The target is a DUF1311 domain-containing protein from Sphingomonadales.

Target sequence: MILLTLLAAAQTQTIDCDNAVTQSAMTQCARQSFAKADALLNAEYRQTMAIMRKLDAEPGSHPAGDTRPGYAAALTEAQRAWIAFRDAHCRTMGYQMRGGSAEPMLVWGCRETLTRDRTEQLIDLRKN

Starting minibinder sequence: MSEKLPGESEAQYKARIRREYLQSIFDGFAEEMQELAAQGDSPEIKETIAAIMEMMKQILKMLR

The predicted pose of the binder on its target:
Amino acid sequence: MILLTLLAAAQTQTIDCDNAVTQSAMTQCARQSFAKADALLNAEYRQTMAIMRKLDAEPGSHPAGDTRPGYAAALTEAQRAWIAFRDAHCRTMGYQMRGGSAEPMLVWGCRETLTRDRTEQLIDLRKN
Amino acid sequence: MSEKLPGESEAQYKARIRREYLQSIFDGFAEEMQELAAQGDSPEIKETIAAIMEMMKQILKMLR
């Protein structure tokens, strides 16, 4: 049972991305860049959602006879569909390098780009 | 890397050769950066490593 104790030292490490000279380090840096973009999207999503809920609370926000979702529910549905699309699309883009060490670099870069684009879409929605 | 495999269509062959070539370029750049990093951390070495990283990023961008 001694081998199980040797695995307990797995560490989460911050990679110095100015010195990421291996392909595994570059992949980790791409993952970190996506994580930053994802955090920005989540912050924007919360702000945009607050606006949508405020619109739902206004008198007359629900036209007579309109059975469609409110503003917040429509945004929730759109965001869930967009996340599914991002992850499936970026899997397909990664398949250009399928099976190689460059595949995950391509996947994480694709995810970051789409996530930054989505943040801009939500900013536009909130301001208009 | 260079020869068509049994049963491989022309399109499959071209796609595989493209993947193998691009992967070999990335492997070579990573090896070069590691050799440079082993020489030291002078400003000239760091600048060369950064240029190689930028070239790899541009190749990945072309694939997206």

All structures and binding effects described here are computed, and however reasonable they look, none has been measured.

## Mutant 1: M56I

Met56 sits in the binder's second helix, with no contacts to assign because the starting design cannot be placed reliably on the target. Changing it to isoleucine is a predicted gain. The binder now takes a defined position, with Ile56 against target Met26, perhaps because a shorter, stiffer hydrophobic side chain fits there better. This becomes the best design so far.

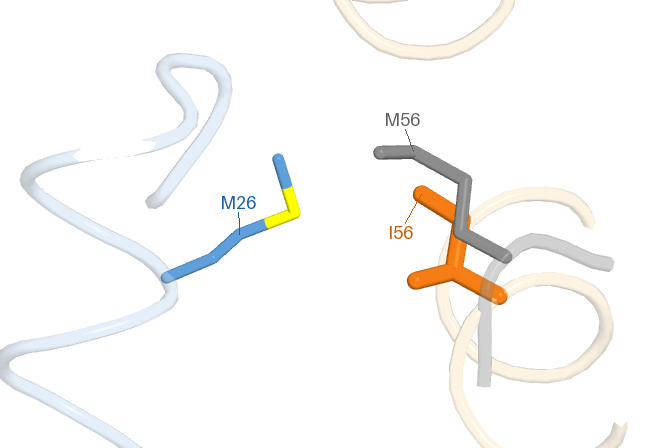
M56I beside target Met26, with the old side chain in gray, the new one in orange and the target in blue. Only one of the repeated predictions is pictured each time, with dashes for its possible hydrogen bonds; the description keeps to bonds found in a majority of the models.

## Mutant 2: F26S

Binder Phe26, in the first helix, rests against target Met97 and Ala102. Serine here is predicted to destabilize the complex severely, and no dependable binding mode remains. A small hydroxyl side chain probably cannot cover the nonpolar patch under the ring, so Phe26 stays.

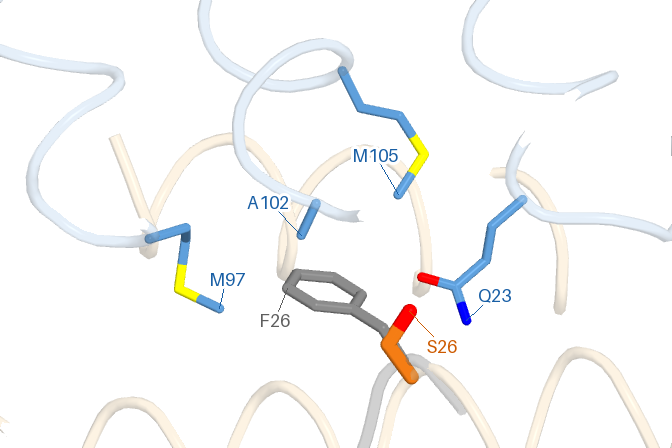
F26S superimposed on the earlier design's pose, near target Gln23, Met97, Ala102 and Met105.

## Mutant 3: R18L

Arg18, in the binder's first helix, hydrogen-bonds to target Gln96. Leucine gives a large predicted loss and is dropped. The binder's placement becomes uncertain. Leucine cannot make that hydrogen bond, though this alone may not explain so large an effect.

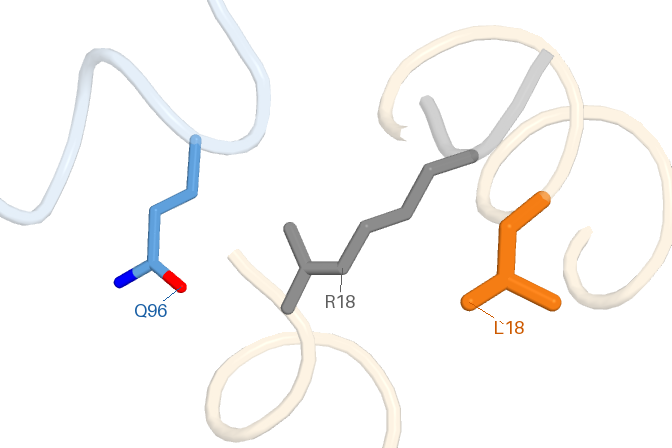
R18L overlaid on the earlier design's pose, beside target Gln96.

## Mutant 4: I49S

Binder Ile49, in the second helix, only grazes target Asp18 and Val21. Serine is computed to be highly unfavorable, leaving no clear docking position, and Ile49 stays. Such light contacts hardly explain this; isoleucine may also support the binder's own fold.

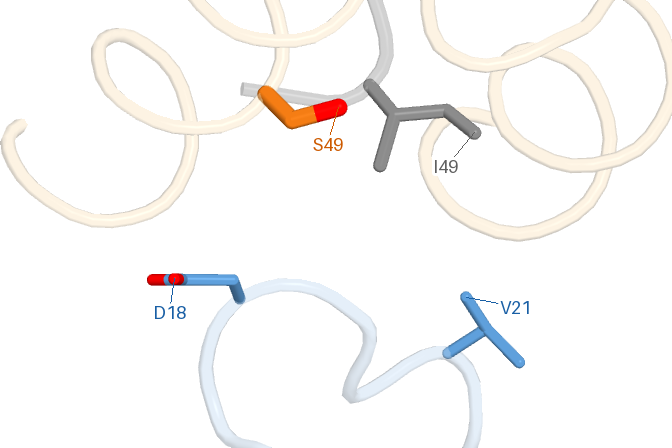
I49S next to target Asp18 and Val21.

## Mutant 5: R18T

Threonine replaces binder Arg18, the hydrogen-bond partner of target Gln96. The mutation is predicted to be very harmful and is not kept. No reliable complex emerges. Threonine is polar, but its short reach and modest helix propensity could both count against it.

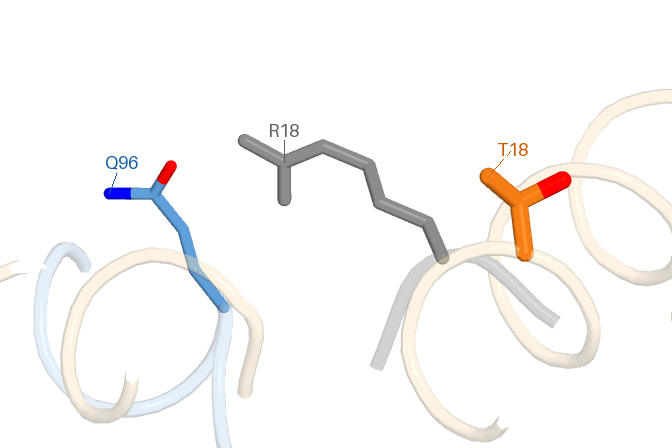
R18T placed on the earlier design's pose, with target Gln96.

## Mutant 6: Q34S

Gln34, in the binder's first helix, lies against target Val21 and hydrogen-bonds to its backbone. Shortening it to serine is a predicted loss, so glutamine stays. The mutant's position is unresolved, but serine is probably too short to preserve either interaction.

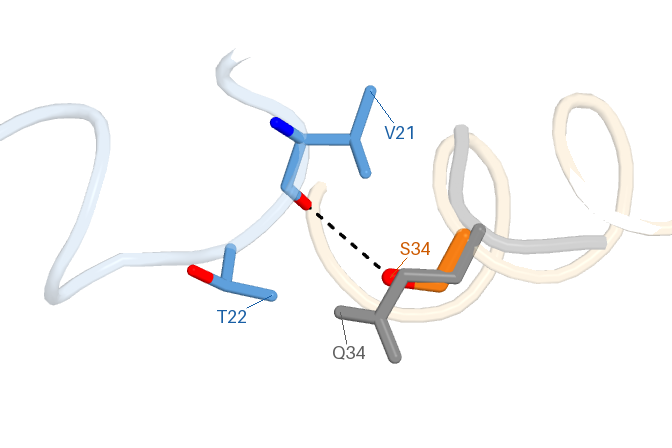
Q34S by target Val21 and Thr22.

## Mutant 7: R18L, F26H, A30S

In the binder's first helix, Arg18 bonds to target Gln96, Phe26 covers target Met97 and Ala102, and Ala30 brushes target Val21, Gln23 and Met26. The three mutations together are predicted to destabilize the complex greatly and are discarded. No convincing placement is found. R18L was already damaging alone, so this says little about the other two.

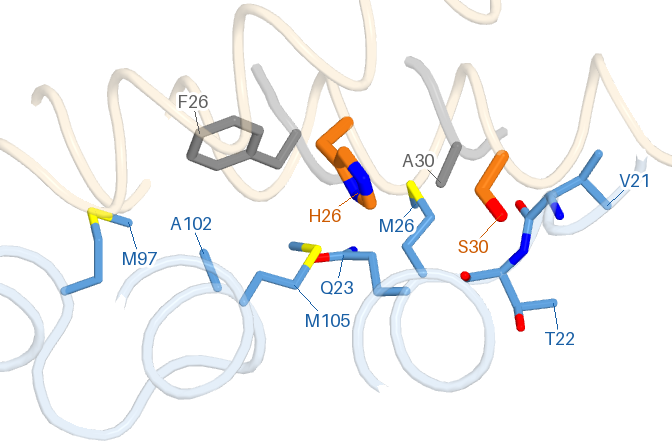
F26H and A30S overlaid on the earlier design's pose, near target Val21, Gln23, Met26, Met97 and Ala102.

## Mutant 8: M33Y

Binder Met33 reaches from the first helix to target Val21 and Met26. Tyrosine brings a large predicted loss, so methionine is retained. The binder no longer docks in a trustworthy way, possibly because a rigid, polar-tipped ring cannot fit where a flexible chain did.

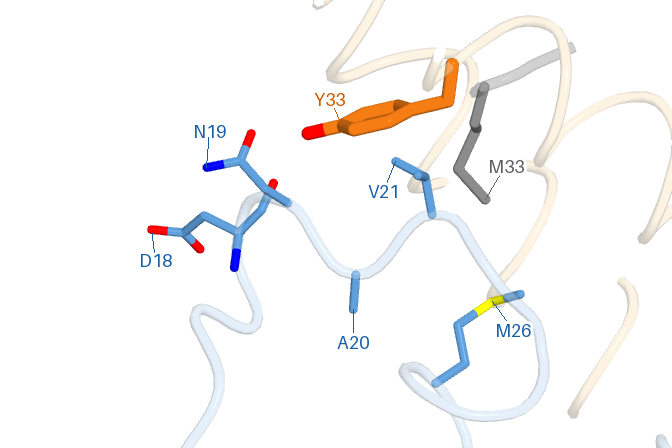
M33Y superimposed on the earlier design's pose, near target Asp18 through Val21 and Met26.

## Mutant 9: R18M, A30L, Q34I

Binder Arg18 and Gln34 hydrogen-bond to target Gln96 and the target Val21 backbone, respectively, while binder Ala30 skims target Val21, Gln23 and Met26. This hydrophobic trio is computed to be strongly unfavorable and is set aside. Its contacts cannot be established. Lost hydrogen bonds may contribute, but no single mutation can be blamed.

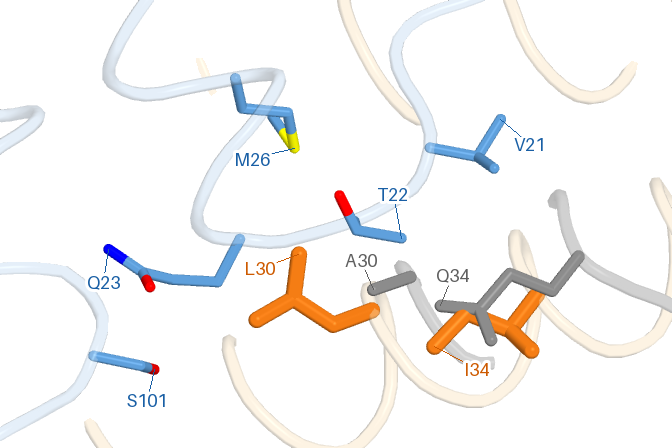
A30L and Q34I with target Val21, Thr22, Gln23, Met26 and Ser101.

## Mutant 10: R64Q

Arg64, just past the second helix at the binder's C-terminus, makes glancing contact with target Met93, Gln96 and Leu106. Glutamine is predicted to be helpful. Gln64 hydrogen-bonds to target Thr113 and the target Gly109 backbone, and leans on target Cys110. The shorter amide seems to suit the polar groups along this target helix. Elsewhere, binder Arg19 gains contact with target Arg98, and binder Met53 with target Asp18 and Val21. R64Q joins M56I in the best design so far.

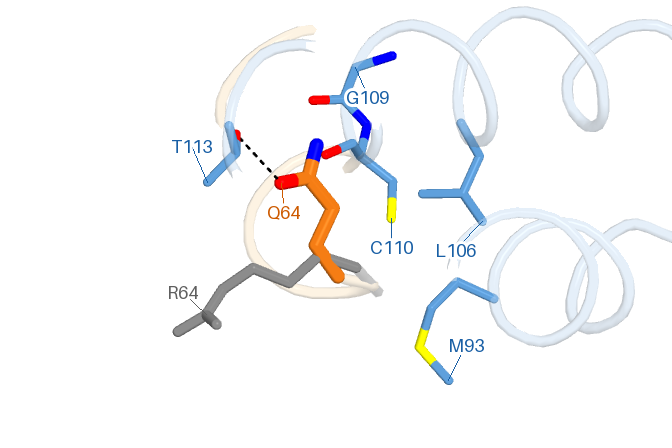
R64Q among target Met93, Leu106, Gly109, Cys110 and Thr113.

## Mutant 11: L22Y, A30T, M53Q

In the first helix, binder Leu22 contacts target Met97, and Ala30 lightly meets target Val21, Gln23 and Met26. In the second, Met53 lies along the target loop from Asp18 to Val21. The combination is a large predicted gain, and all three mutations carry forward.

Tyr22 keeps the Met97 contact, and Thr30 sits against target Gln23 and hydrogen-bonds to it. Gln53 bonds to the target backbone at Cys17 and Ala20 and touches target Met26. Binder Ile49 settles closer to target Val21. Binder Gln23, Met33 and Leu63 give up, respectively, a backbone hydrogen bond to target Ser101 and contacts with target Met26 and Met97. The new hydrogen bonds plausibly outweigh these losses, since loops often leave backbone groups available, but the credit cannot be divided.

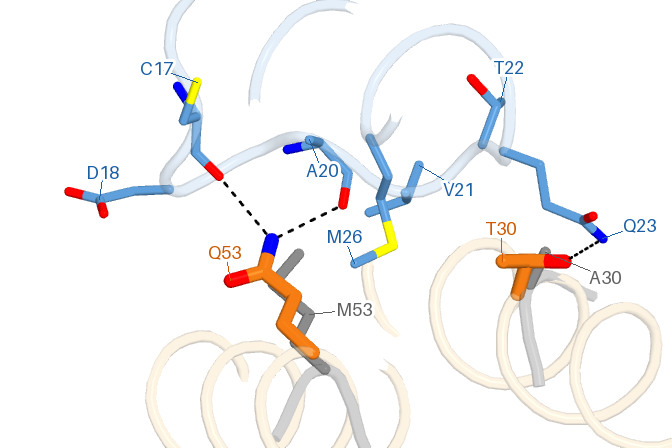
M53Q and A30T with target Cys17, Ala20, Val21, Gln23 and Met26.

## Mutant 12: F26W, T30V, L63N

Binder Phe26 covers target Met97 and Ala102, and binder Thr30 bonds to target Gln23. Leu63, ending the second helix, touches target Leu106 and bonds through its own backbone to target Gln96. The set is predicted to be very harmful and is rejected. The binding mode becomes unclear. A larger ring, a missing hydroxyl and a polar replacement for leucine could each contribute.

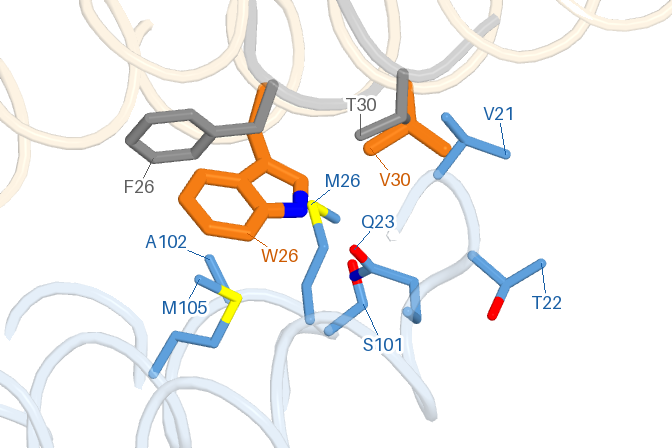
F26W and T30V near target Gln23, Met26, Ala102 and Met105.

## Mutant 13: Q23M

Binder Gln23, in the first helix, hydrogen-bonds to the target's Gln23, Ser101 and Ala102 backbone, and lies against target Met97. Methionine is computed to be highly unfavorable, so glutamine stays. Met23 touches target Met97 and Ala102 but makes none of those bonds. Binder Phe26 also loses target Met97, and Thr30 loses its bond to target Gln23, suggesting that the amide helps align its neighbors.

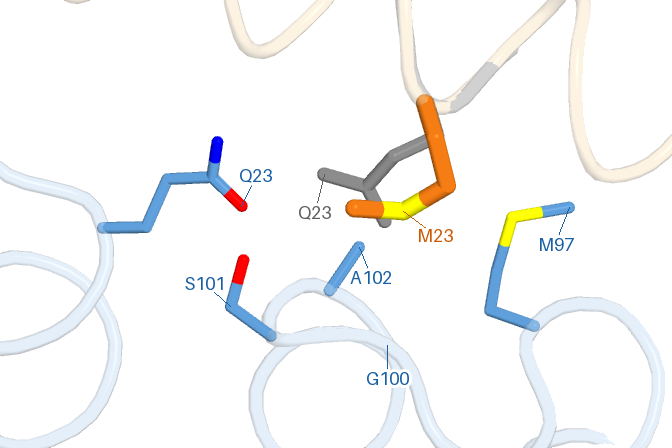
Q23M among target Gln23, Met97, Gly100, Ser101 and Ala102.

## Mutant 14: R18M

Binder Arg18, still bonded to target Gln96, becomes methionine with no accompanying mutation. This is predicted to be harmless but no improvement, so arginine remains. Met18 makes no lasting target contact, which implies that the bond is dispensable here. Leucine and threonine were tested in an earlier design, so either the side chain or the background could explain the contrast.

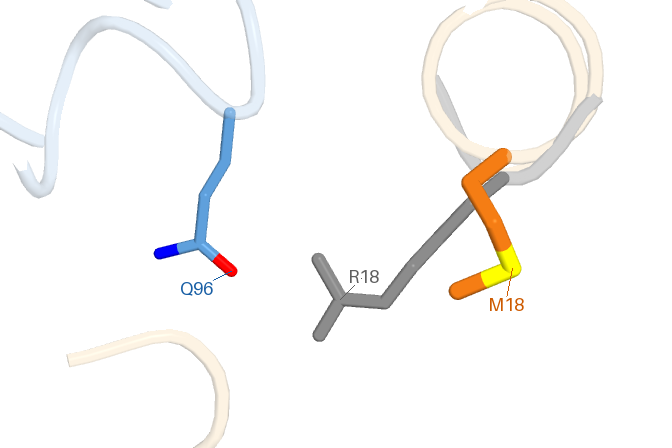
R18M beside target Gln96.

## Mutant 15: Y22W, Q23F, T30L

Binder Tyr22 and Gln23 both touch target Met97. Binder Gln23 also bonds to target Gln23, Ser101 and Ala102, and Thr30 to target Gln23. Enlarging all three is predicted to destabilize the complex, and none is kept. Trp22 still meets Met97, Phe23 contacts target Met97, Gly99 and Gly100, and Leu30 contacts target Thr22 and Gln23. Binder Asp27 switches its hydrogen bond from target Gln23 to Ser101. The added nonpolar contact apparently fails to replace the polar network.

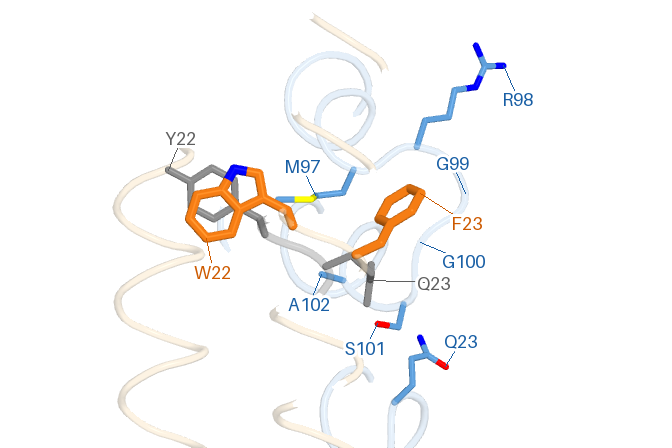
Q23F and Y22W with target Gln23 and Met97 through Ala102.

## Mutant 16: D27Y, M33F, L63F

Asp27, in the binder's first helix, bonds to target Gln23. Binder Met33 touches target Val21, and binder Leu63 meets target Leu106 and Gln96. Aromatic rings at all three give a large predicted loss and are dropped. The binder cannot be positioned with any certainty. Crowding is plausible, and would echo M33Y, but the effects are not separated.

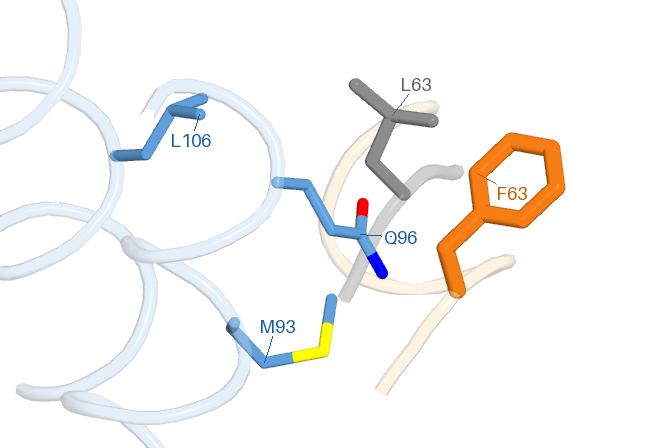
L63F near target Met93, Gln96 and Leu106.

## Mutant 17: D27H, I56W, Q64V

Binder Asp27 bonds to target Gln23, Ile56 rests on target Met26, and Gln64 engages target Gly109, Cys110 and Thr113. Together these mutations are computed to be strongly unfavorable, and none carries forward. His27 only brushes target Gln23, Trp56 spreads over target Gln23, Met26 and Met105, and Val64 contacts target Met93, Leu106 and Cys110. Binder Gln23 also loses its bonds to target Gln23 and Ser101 and its Met97 contact. Again, the missing hydrogen bonds probably matter more than the extra packing.

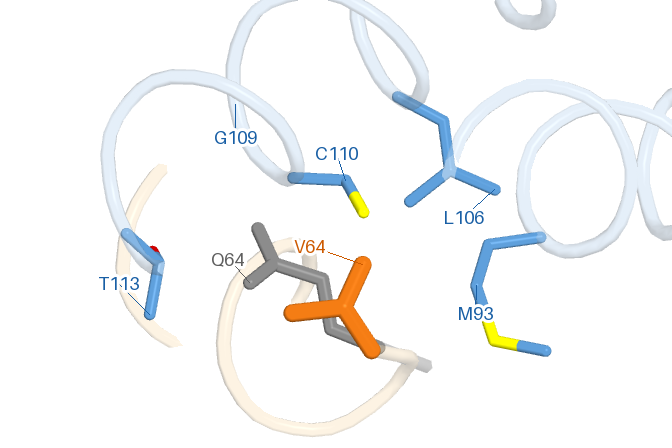
Q64V among target Met93, Leu106, Gly109, Cys110 and Thr113.

## Mutant 18: R18Q

Glutamine replaces binder Arg18, which hydrogen-bonds to target Gln96. The change is predicted to be neutral, and arginine is kept. Gln18 makes only faint contact with Gln96, again suggesting that this design can spare the bond.

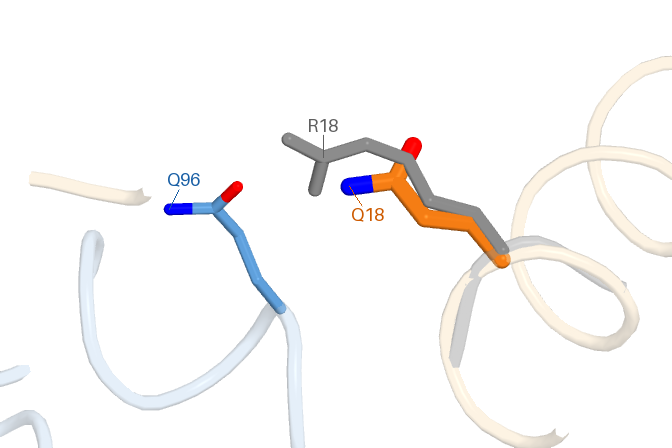
R18Q next to target Gln96.

## The best design and what the predictions favor

The best design overall is mutant 11, carrying L22Y, A30T, M53Q, M56I and R64Q. It is a large predicted gain over the start, with a confidently modelled interface.

Final sequence: MSEKLPGESEAQYKARIRREYYQSIFDGFTEEMQELAAQGDSPEIKETIAAIQEMIKQILKMLQ

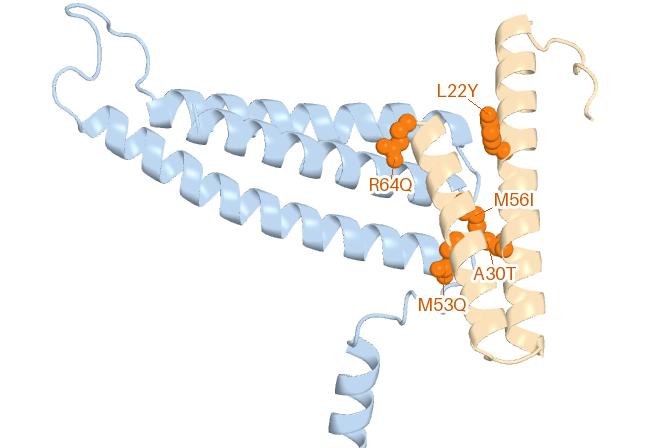
The final complex, with the target in pale blue, the binder in pale orange and side chains that differ from the start as orange spheres.

The predictions favor a polar center flanked by close-fitting hydrophobic residues. Binder Gln23, Asp27 and Thr30 all hydrogen-bond to target Gln23, and the evidence is most direct for the glutamine, which also reaches target Ser101 and Ala102. Glutamine is likewise favored where target backbone is within reach: at binder positions 34 and 64, and probably 53, although that one was only changed in combination.

Among the binder's hydrophobic residues, the predictions favor Phe26 against target Met97 and Ala102, Met33 and Ile49 against target Val21, and Ile56 against target Met26. Binder Tyr22 adds contact with target Met97, and Leu60 and Leu63 with target Leu106, though none was tested alone. Position 18 accepts methionine or glutamine in the final design, while leucine and threonine were predicted to be very harmful earlier.

The changes to avoid, by these predictions, are serine at binder positions 26, 34 or 49, an aromatic ring at 33, and trading the central hydrogen bonds for hydrophobic bulk.